Client: The target is histone H4, with this sequence: MARTKQTARKSTGGKAPRKQLATKAAQVHGAADPQAALPTVALREIRRYQKSTELLIRKLPFQRLVREIAQDFKTDLRFQSSAVMALQEASEAYLVGLFEDTNLCAIHAKRVTIMPKDIQLARRIRGERAMSGRGKGGKGLGKGGAKRHRKVLRDNIQGITKPAIRRLARRGGVKRISGLIYEETRGVLKVFLENVIRDAVTYTEHAKRKTVTAMDVVYALKRQGRTLYGFGG

The starting binder is a nanobody: EVQLVESGGGLVQPGGSLTLSCAASGFLLLFYDSAWYRQAPGKKRELVAYIYPDGRTAYMKSVKGRFTISRDNAKNSVYLQMNSLRAEDTAVYYCAAIRISLRRLYWGQGTLVTVSS

Structure prediction before any mutation:
Amino acid sequence: MARTKQTARKSTGGKAPRKQLATKAAQVHGAADPQAALPTVALREIRRYQKSTELLIRKLPFQRLVREIAQDFKTDLRFQSSAVMALQEASEAYLVGLFEDTNLCAIHAKRVTIMPKDIQLARRIRGERAMSGRGKGGKGLGKGGAKRHRKVLRDNIQGITKPAIRRLARRGGVKRISGLIYEETRGVLKVFLENVIRDAVTYTEHAKRKTVTAMDVVYALKRQGRTLYGFGG
Amino acid sequence: EVQLVESGGGLVQPGGSLTLSCAASGFLLLFYDSAWYRQAPGKKRELVAYIYPDGRTAYMKSVKGRFTISRDNAKNSVYLQMNSLRAEDTAVYYCAAIRISLRRLYWGQGTLVTVSS
């Protein structure tokens, strides 16, 4: 079962990688088909949201979080700026998609406010593993691992601010969030990043390099998606 | 800080060729669909060519076989090769980067192509 390059099981009907462009260009790849239709429908929808160029997560706080997580896996690693950008693009898409599914879970429960249990249910339906969603190596609270880091490096997960999380949720169609969503979202993001960075670093090391490239991240994202999808439903 | 910058426009005779380039900065184009649009004086902006992150392409009827859109993710750029140009291809050409899942659309400022004897 090939990973359909989609995160998922977009439980919203039309199974497509991402509600993009009237689905994935079903007709577009026909190199021998000079009549392939242009994808106009999704573009109209996007034009209506032109002001959605708002930043979701600020770049510098995200970069600090990536570097903090990477230090726990291996010291002496360097990241291309493009690799950090790739991680951010993937993280934002992952969280927006997760909020879409989370919103559906809350709506099914006849609520307009999403809660941590909706996120947990959405992740379970998507086949994601619940690997200690708090992101602690066995400690349950978020600050234990920061002891080795200077206080400036510690707690970079807090650089994923409440306003950023609200923007992500709004982009996912969520109208209201419980106050408990902020820490739950941070935990989920940290687990996502840990998994992707671990795989990217593994690929970097197999290539006998000390700098993580954007392609290492792309490879890791493909593997991460295959793993998530493999739990089927 | 996010920017798309087109280049390569100019004056060319009918039957000639031009290559347009579009360089992205402040974001990674490899996660984006990319497209070229054009707008002739007094007309609405229209989609000319479209390319997906995986390289699949689509074209409007009147340019199919003459224009080729391509991308180079390592250079964070997208290109439009325009061959067999006609007077009707005269327009300002705009690069666009689209990410549907984030409802995000970036535009360049445009580059003028004039096809005239």

Where do they meet?

Consultant: Numbering each chain sequentially, the binder's CDR1 lies against a target helix bearing Ser82, Met85, Ala86 and Glu89. CDR3 reaches target Glu89, Glu92 and Val96, along with Ile46, Tyr49 and Arg171. CDR2 and the framework meet a target loop around Leu38 and Pro39. All structures and changes in binding here are computed, not measured.

Client: The first trial is Arg103Tyr in CDR3. The arginine rests against target Tyr49 and Arg171, hydrogen-bonds to the backbone of Arg171, and bonds through its own backbone to Ser52. How do you rate the substitution?

Consultant: Harmful, the prediction says. No reliable pose emerges, so the new contacts are unknown. A rigid ring may be unable to copy arginine's flexible reach and hydrogen bonding.

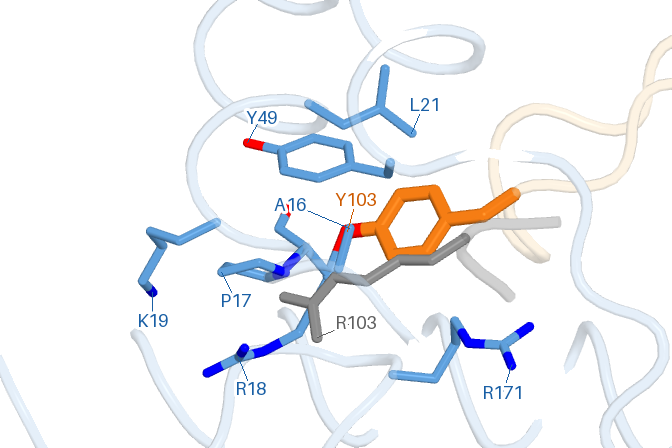
Arg103Tyr, with the old side chain gray, the new one orange, and target residues including Tyr49 and Arg171 blue. Only one of the repeated predictions is pictured each time, with dashes for its possible hydrogen bonds; the text counts only contacts that most of the models share.

Client: Next is Tyr52Pro/Ser101Asp/Arg103Ser. Besides Arg103, it replaces CDR2's Tyr52, which contacts target Leu21, and CDR3's Ser101, which grazes target Ala93 and Val96. Which direction does binding move?

Consultant: Downward, by prediction, with no dependable placement of the binder. Removing two large contacting side chains could explain it, but this trial cannot apportion blame.

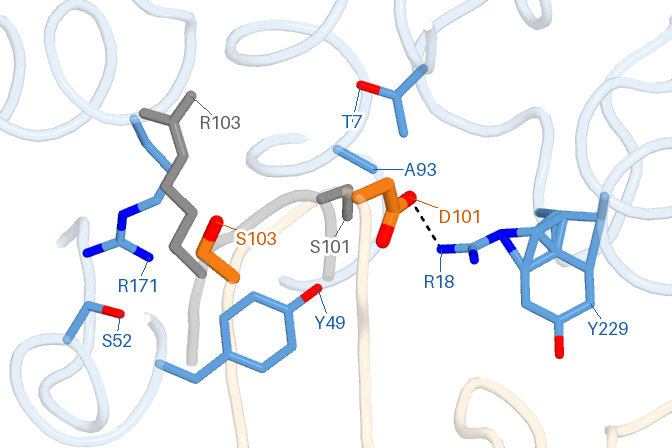
Arg103Ser and Ser101Asp, with target Tyr49, Ser52, Ala93 and Arg171.

Client: Arg104 in CDR3 forms a salt bridge with target Glu92 but sits near the target's similarly charged Arg171. Does Arg104Asn bind less well than the parent sequence?

Consultant: Yes, less well in the model, and its pose is uncertain. The salt bridge is probably worth more than any relief from repulsion.

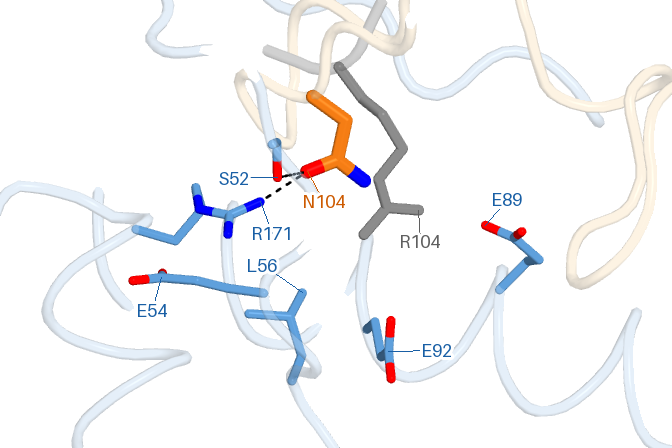
Arg104Asn, with target Glu89, Glu92 and Arg171.

Client: Leu102 in CDR3 lies against target Glu92 and Val96, and its backbone hydrogen-bonds to Arg171. Should I expect Leu102Ile to leave binding intact, or change it?

Consultant: Expect a change for the worse. There is no trustworthy structure to inspect, but isoleucine branches closer to the backbone, which might disturb both the packing and that bond.

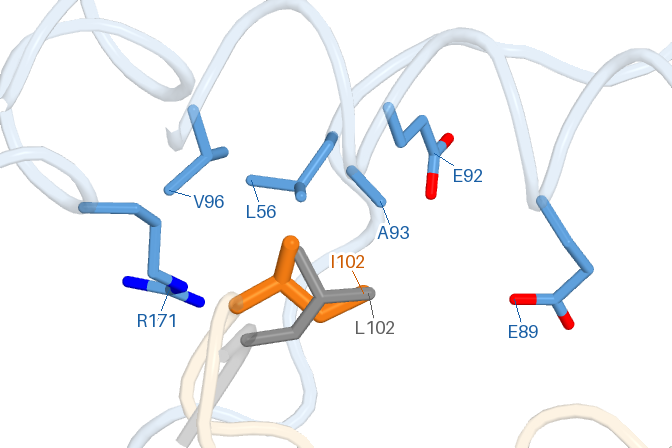
Leu102Ile, with target Leu56, Glu92, Val96 and Arg171.

Client: Assess whether Ser101Asp alone damages binding, given that the serine only brushes target Ala93 and Val96.

Consultant: It does; predicted binding suffers, and the pose is unresolved. Aspartate holds its charge close to the backbone, perhaps too close to stay hydrated beside those nonpolar residues.

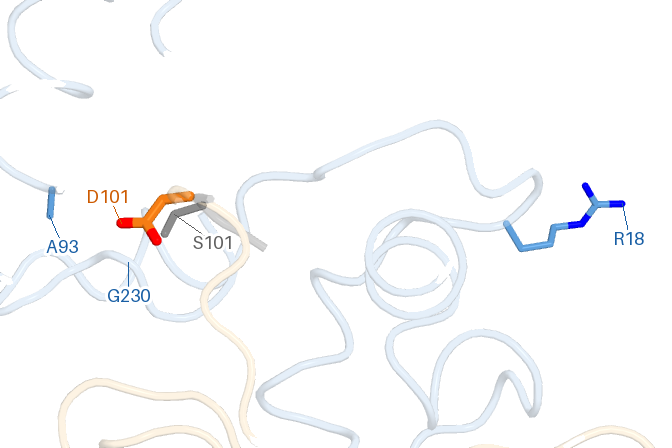
Ser101Asp, with target Arg18, Ala93 and Gly230.

Client: In CDR2, Thr57 skims target His29 and Ala58 rests on target Leu38. Rate Thr57Ile/Ala58Ser/Arg103Leu, which also replaces the arginine beside target Tyr49.

Consultant: Most likely harmful to predicted binding, and no clear pose results. Leucine lacks arginine's hydrogen-bonding tip, and serine brings a hydroxyl to a nonpolar contact, though no substitution is isolated here.

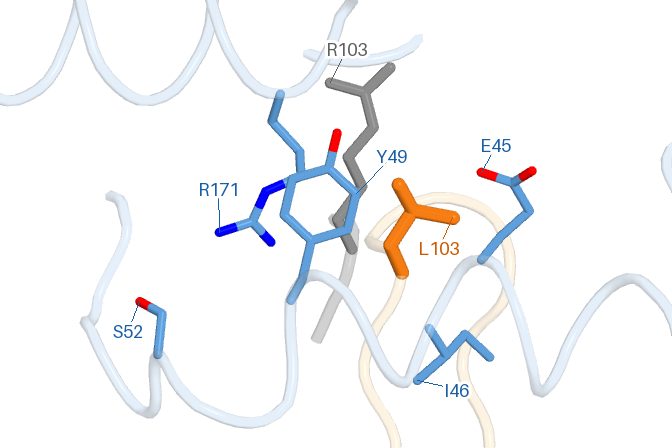
Arg103Leu, with target Tyr49, Ser52 and Arg171.

Client: Leu28 in CDR1 nestles against target Ser82, Met85 and Ala86, while Arg56 in CDR2 just reaches target His29. Which way does binding go with Leu28Val/Arg56His/Ser101Arg?

Consultant: Down, as computed, without a settled pose. Valine may be too short to fill leucine's place on the helix, but either of the other changes could be responsible.

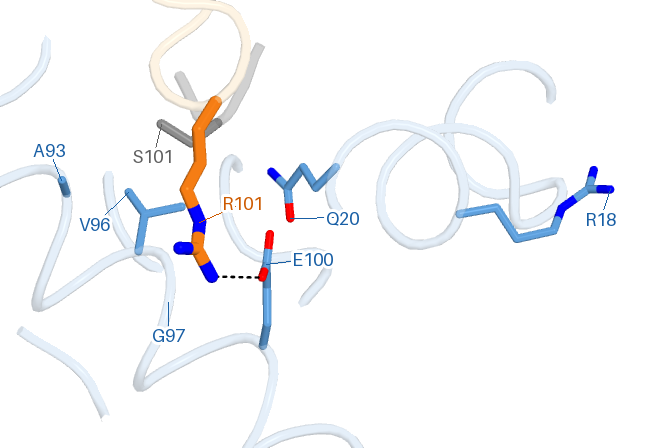
Ser101Arg, with target Ala93, Val96 and Glu100.

Client: Arg103Ser by itself removes the side chain lying along target Tyr49 and Arg171. Does that variant bind less well than the parent sequence?

Consultant: Yes, it is predicted to, and its contacts cannot be assigned. Since both small serine and large tyrosine fall short, the site seems to favor arginine's combination of length and polar tip.

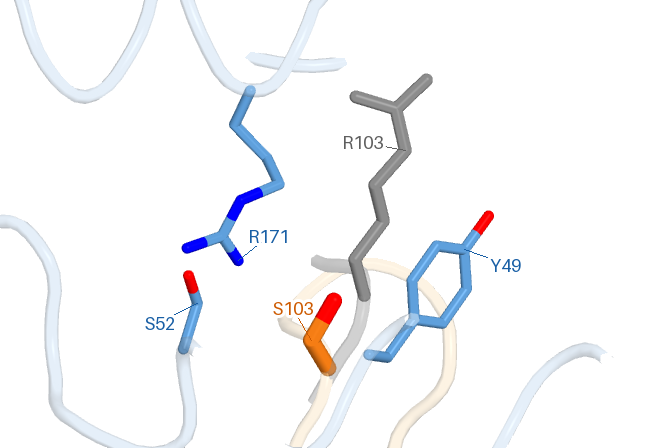
Arg103Ser, with target Tyr49, Ser52 and Arg171.

Client: Pro53 in CDR2 has no lasting contact with the target. I wonder whether Pro53Glu makes a weaker binder.

Consultant: Not weaker; stronger, in fact, by prediction. Glutamate makes no lasting contact either, so the contacts don't explain the gain. Altered loop flexibility or long-range attraction to a basic target is possible. Pro53Glu joins the parent sequence.

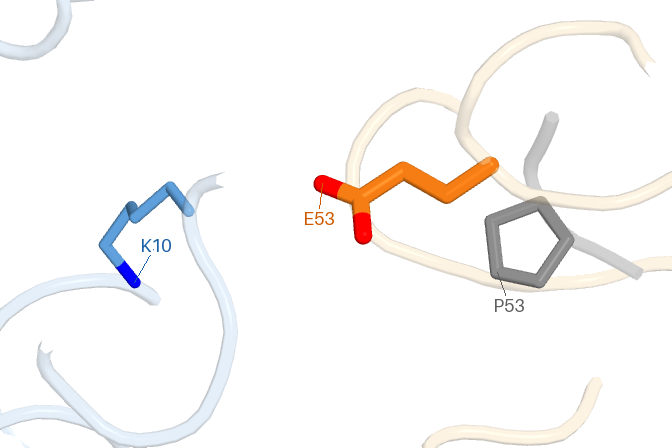
Pro53Glu, with target Lys10.

Client: Phe31 in CDR1 sits against target Ala86, Glu89 and Leu221. In this parent sequence, neither Thr57 nor CDR3's Ile100 touches the target consistently. Should I expect Phe31Tyr/Thr57Glu/Ile100Leu to leave binding intact?

Consultant: No, expect it to become far worse, with no credible pose. Tyrosine's hydroxyl might be hard to bury in that partly nonpolar patch, but its effect cannot be separated from the others.

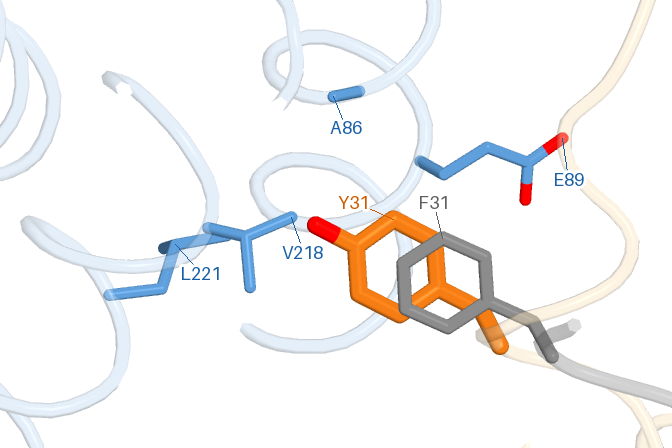
Phe31Tyr, with target Ala86, Glu89, Val218 and Leu221.

Client: Phe27 in CDR1 makes only glancing contact with target Met85 and Glu89. Assess whether Phe27His does any damage.

Consultant: It does; modelled binding declines. Histidine keeps the same light contacts, leaving the loss unexplained. Phenylalanine may help support the shape of CDR1 itself.

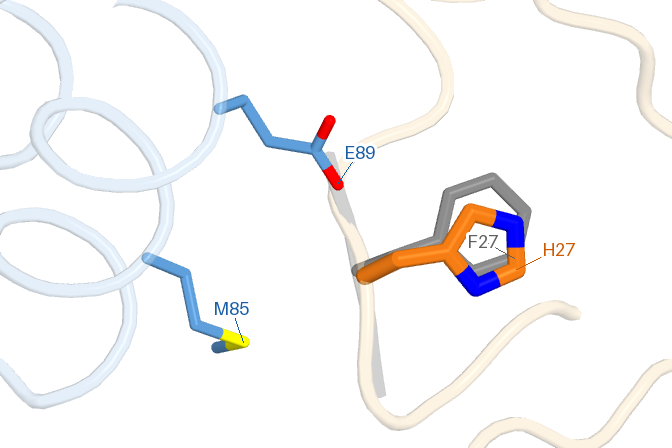
Phe27His, with target Met85 and Glu89.

Client: Return to binder Ser101, at the edge of target Ala93 and Val96. How do you rate Ser101Glu?

Consultant: Beneficial, according to the prediction. The binder shifts, and glutamate only brushes Val96, so no direct contact accounts for the gain. Its extra length may carry the charge farther from the nonpolar surface than aspartate can, although the aspartate variant also lacks Pro53Glu. Glu101 is carried forward.

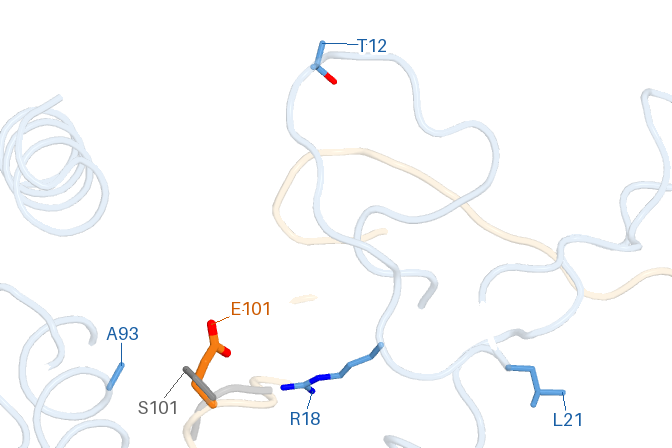
Ser101Glu, with target Thr12, Arg18, Leu21 and Ala93.

Client: Binder Ile100 now leans on target Ile46, binder Glu101 grazes target Val96, and Ser34 in CDR1 has no regular target contact. Which direction does binding move with Ser34Ala/Ile100Pro/Glu101Ile?

Consultant: Upward, in the model, and this becomes the parent sequence. Ile101 settles onto target Ala93 and Val96, the backbone of Pro100 hydrogen-bonds to target Tyr49, and Ala34 stays out of steady contact.

The pose moves again. Binder Tyr37 gains a hydrogen bond to the backbone of target Ala42, while binder Tyr50 and Tyr52 gain packing against Ala42 and Pro39, respectively. In exchange, binder Leu102 leaves target Ala93, and binder Arg103 loses a salt bridge to target Glu100. Isoleucine plausibly suits the nonpolar patch and proline may stiffen CDR3, but the credit belongs to the set.

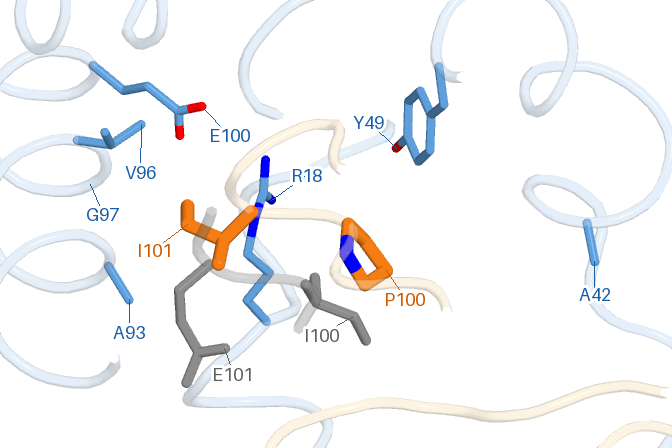
Glu101Ile and Ile100Pro, with target Ala42, Tyr49, Ala93 and Val96.

Client: Ile101Ala shortens the side chain covering target Ala93 and Val96. Does it bind less well than the parent sequence?

Consultant: Yes, less well, as computed. Alanine scarcely reaches Val96, and binder Arg99 loses its hydrogen bond to the backbone of target Glu89. This single substitution suggests that isoleucine's bulk contributes, perhaps also by steadying the neighboring loop.

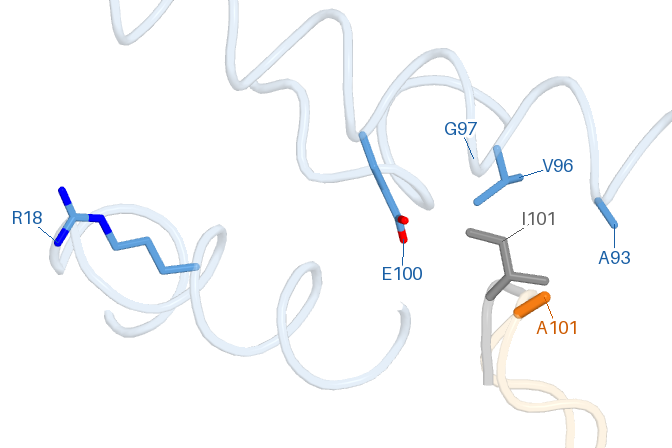
Ile101Ala, with target Ala93, Val96 and Gly97.

Client: Binder Arg103 still contacts target Tyr49, Ser52 and Arg171, but lies near the positive charge of target Arg48. Might Arg103Phe make a weaker binder?

Consultant: Yes, a far weaker one by prediction. Phenylalanine keeps only the packing against Tyr49, and the binder shifts. Binder Tyr37 loses its bond to target Ala42, and binder Leu47 and Tyr50 lose their packing against target Leu43 and Pro39, respectively. Arginine apparently helps anchor the whole arrangement, outweighing any repulsion.

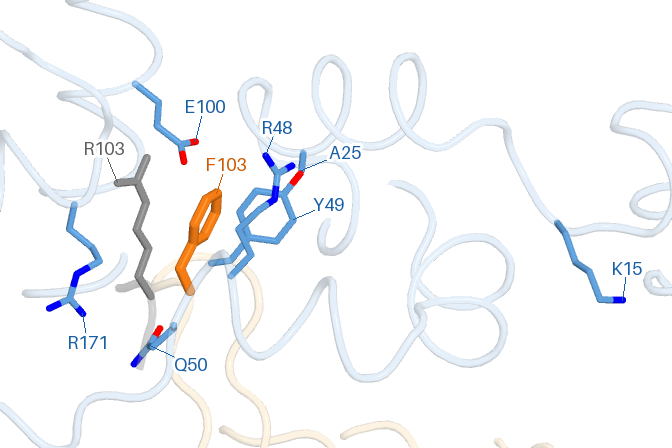
Arg103Phe, with target Arg48, Tyr49 and Arg171.

Client: Consider Leu28Val/Leu30Trp/Ile101Trp. Leu30 in CDR1 contacts target Val218, while Leu28 and Ile101 lie along the target helix from Ser82 to Val96. Should I expect binding to hold or change?

Consultant: Expect a large change for the worse, with no convincing pose. Tryptophans may overcrowd places that fit smaller side chains. Leu28Val appears in another unfavorable combination too, but neither trial isolates it.

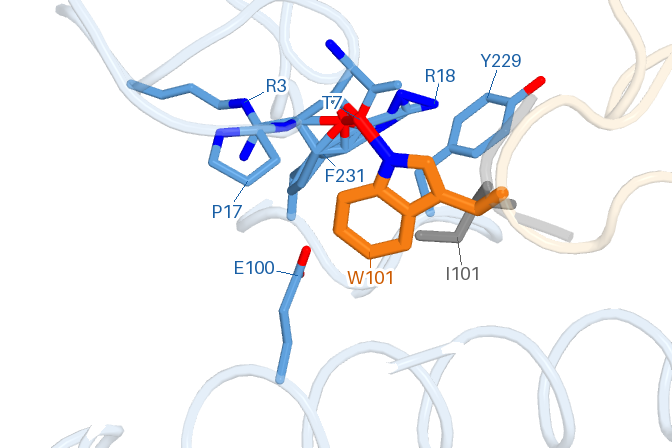
Ile101Trp, with target Arg18, Glu100, Tyr229 and Phe231.

Client: Tyr32 in CDR1 both presses against target Glu89 and hydrogen-bonds to it. Assess whether Tyr32Asn damages binding.

Consultant: It does; computed binding suffers. Asparagine keeps no steady target contact, binder Arg99 loses its bond to the Glu89 backbone, and binder Arg104 loses its salt bridge with target Glu92. Tyrosine's reach probably helps organize this polar network.

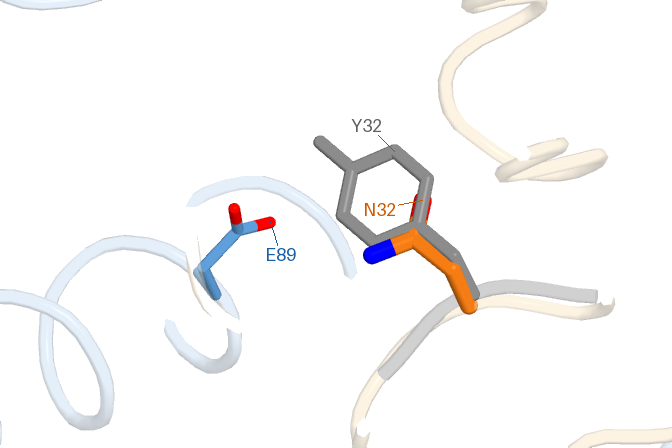
Tyr32Asn, with target Glu89.

Client: Which design is best overall?

Consultant: The one carrying Ser34Ala/Pro53Glu/Ile100Pro/Ser101Ile. Its predicted binding is far better than the starting design's, and its interface is modelled with confidence.

Its sequence is: EVQLVESGGGLVQPGGSLTLSCAASGFLLLFYDAAWYRQAPGKKRELVAYIYEDGRTAYMKSVKGRFTISRDNAKNSVYLQMNSLRAEDTAVYYCAAIRPILRRLYWGQGTLVTVSS

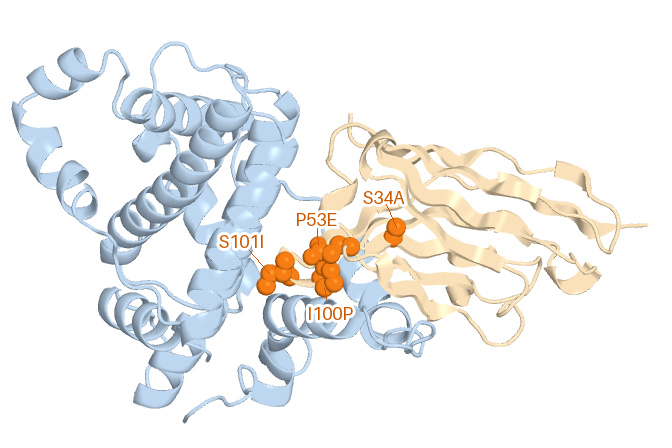
The whole final complex, with the target pale blue, the binder pale orange, and side chains that differ from the start as orange spheres.

Client: What does this target want from a binder?

Consultant: The predictions favor a CDR3 that combines fitted nonpolar side chains with long, charged ones. That means isoleucine at 101 over target Ala93 and Val96, leucine at 102 beside it, and arginine at 103 against target Tyr49 and Arg171. For the target's acidic Glu89 and Glu92, they favor a long hydrogen-bond donor in binder Tyr32 and positive charges in Arg99 and Arg104, although Arg99 is supported by its contacts alone.

Around that core, binder Leu28, Leu30 and Phe31 supply nonpolar packing, while Tyr37, Leu47 and Tyr50 hold the target stretch from Leu38 to Ile46. None of these is tested singly. The predictions also favor binder Phe27 and Glu53, despite little or no contact, and Ala34 and Pro100 as part of a set.

They argue against replacing Arg103 with a small or aromatic residue, neutralizing Arg104, shortening Tyr32, or putting aspartate or alanine at 101. Even moving the side-chain branch at 102 lowers predicted binding, so shape appears to matter here along with hydrophobicity.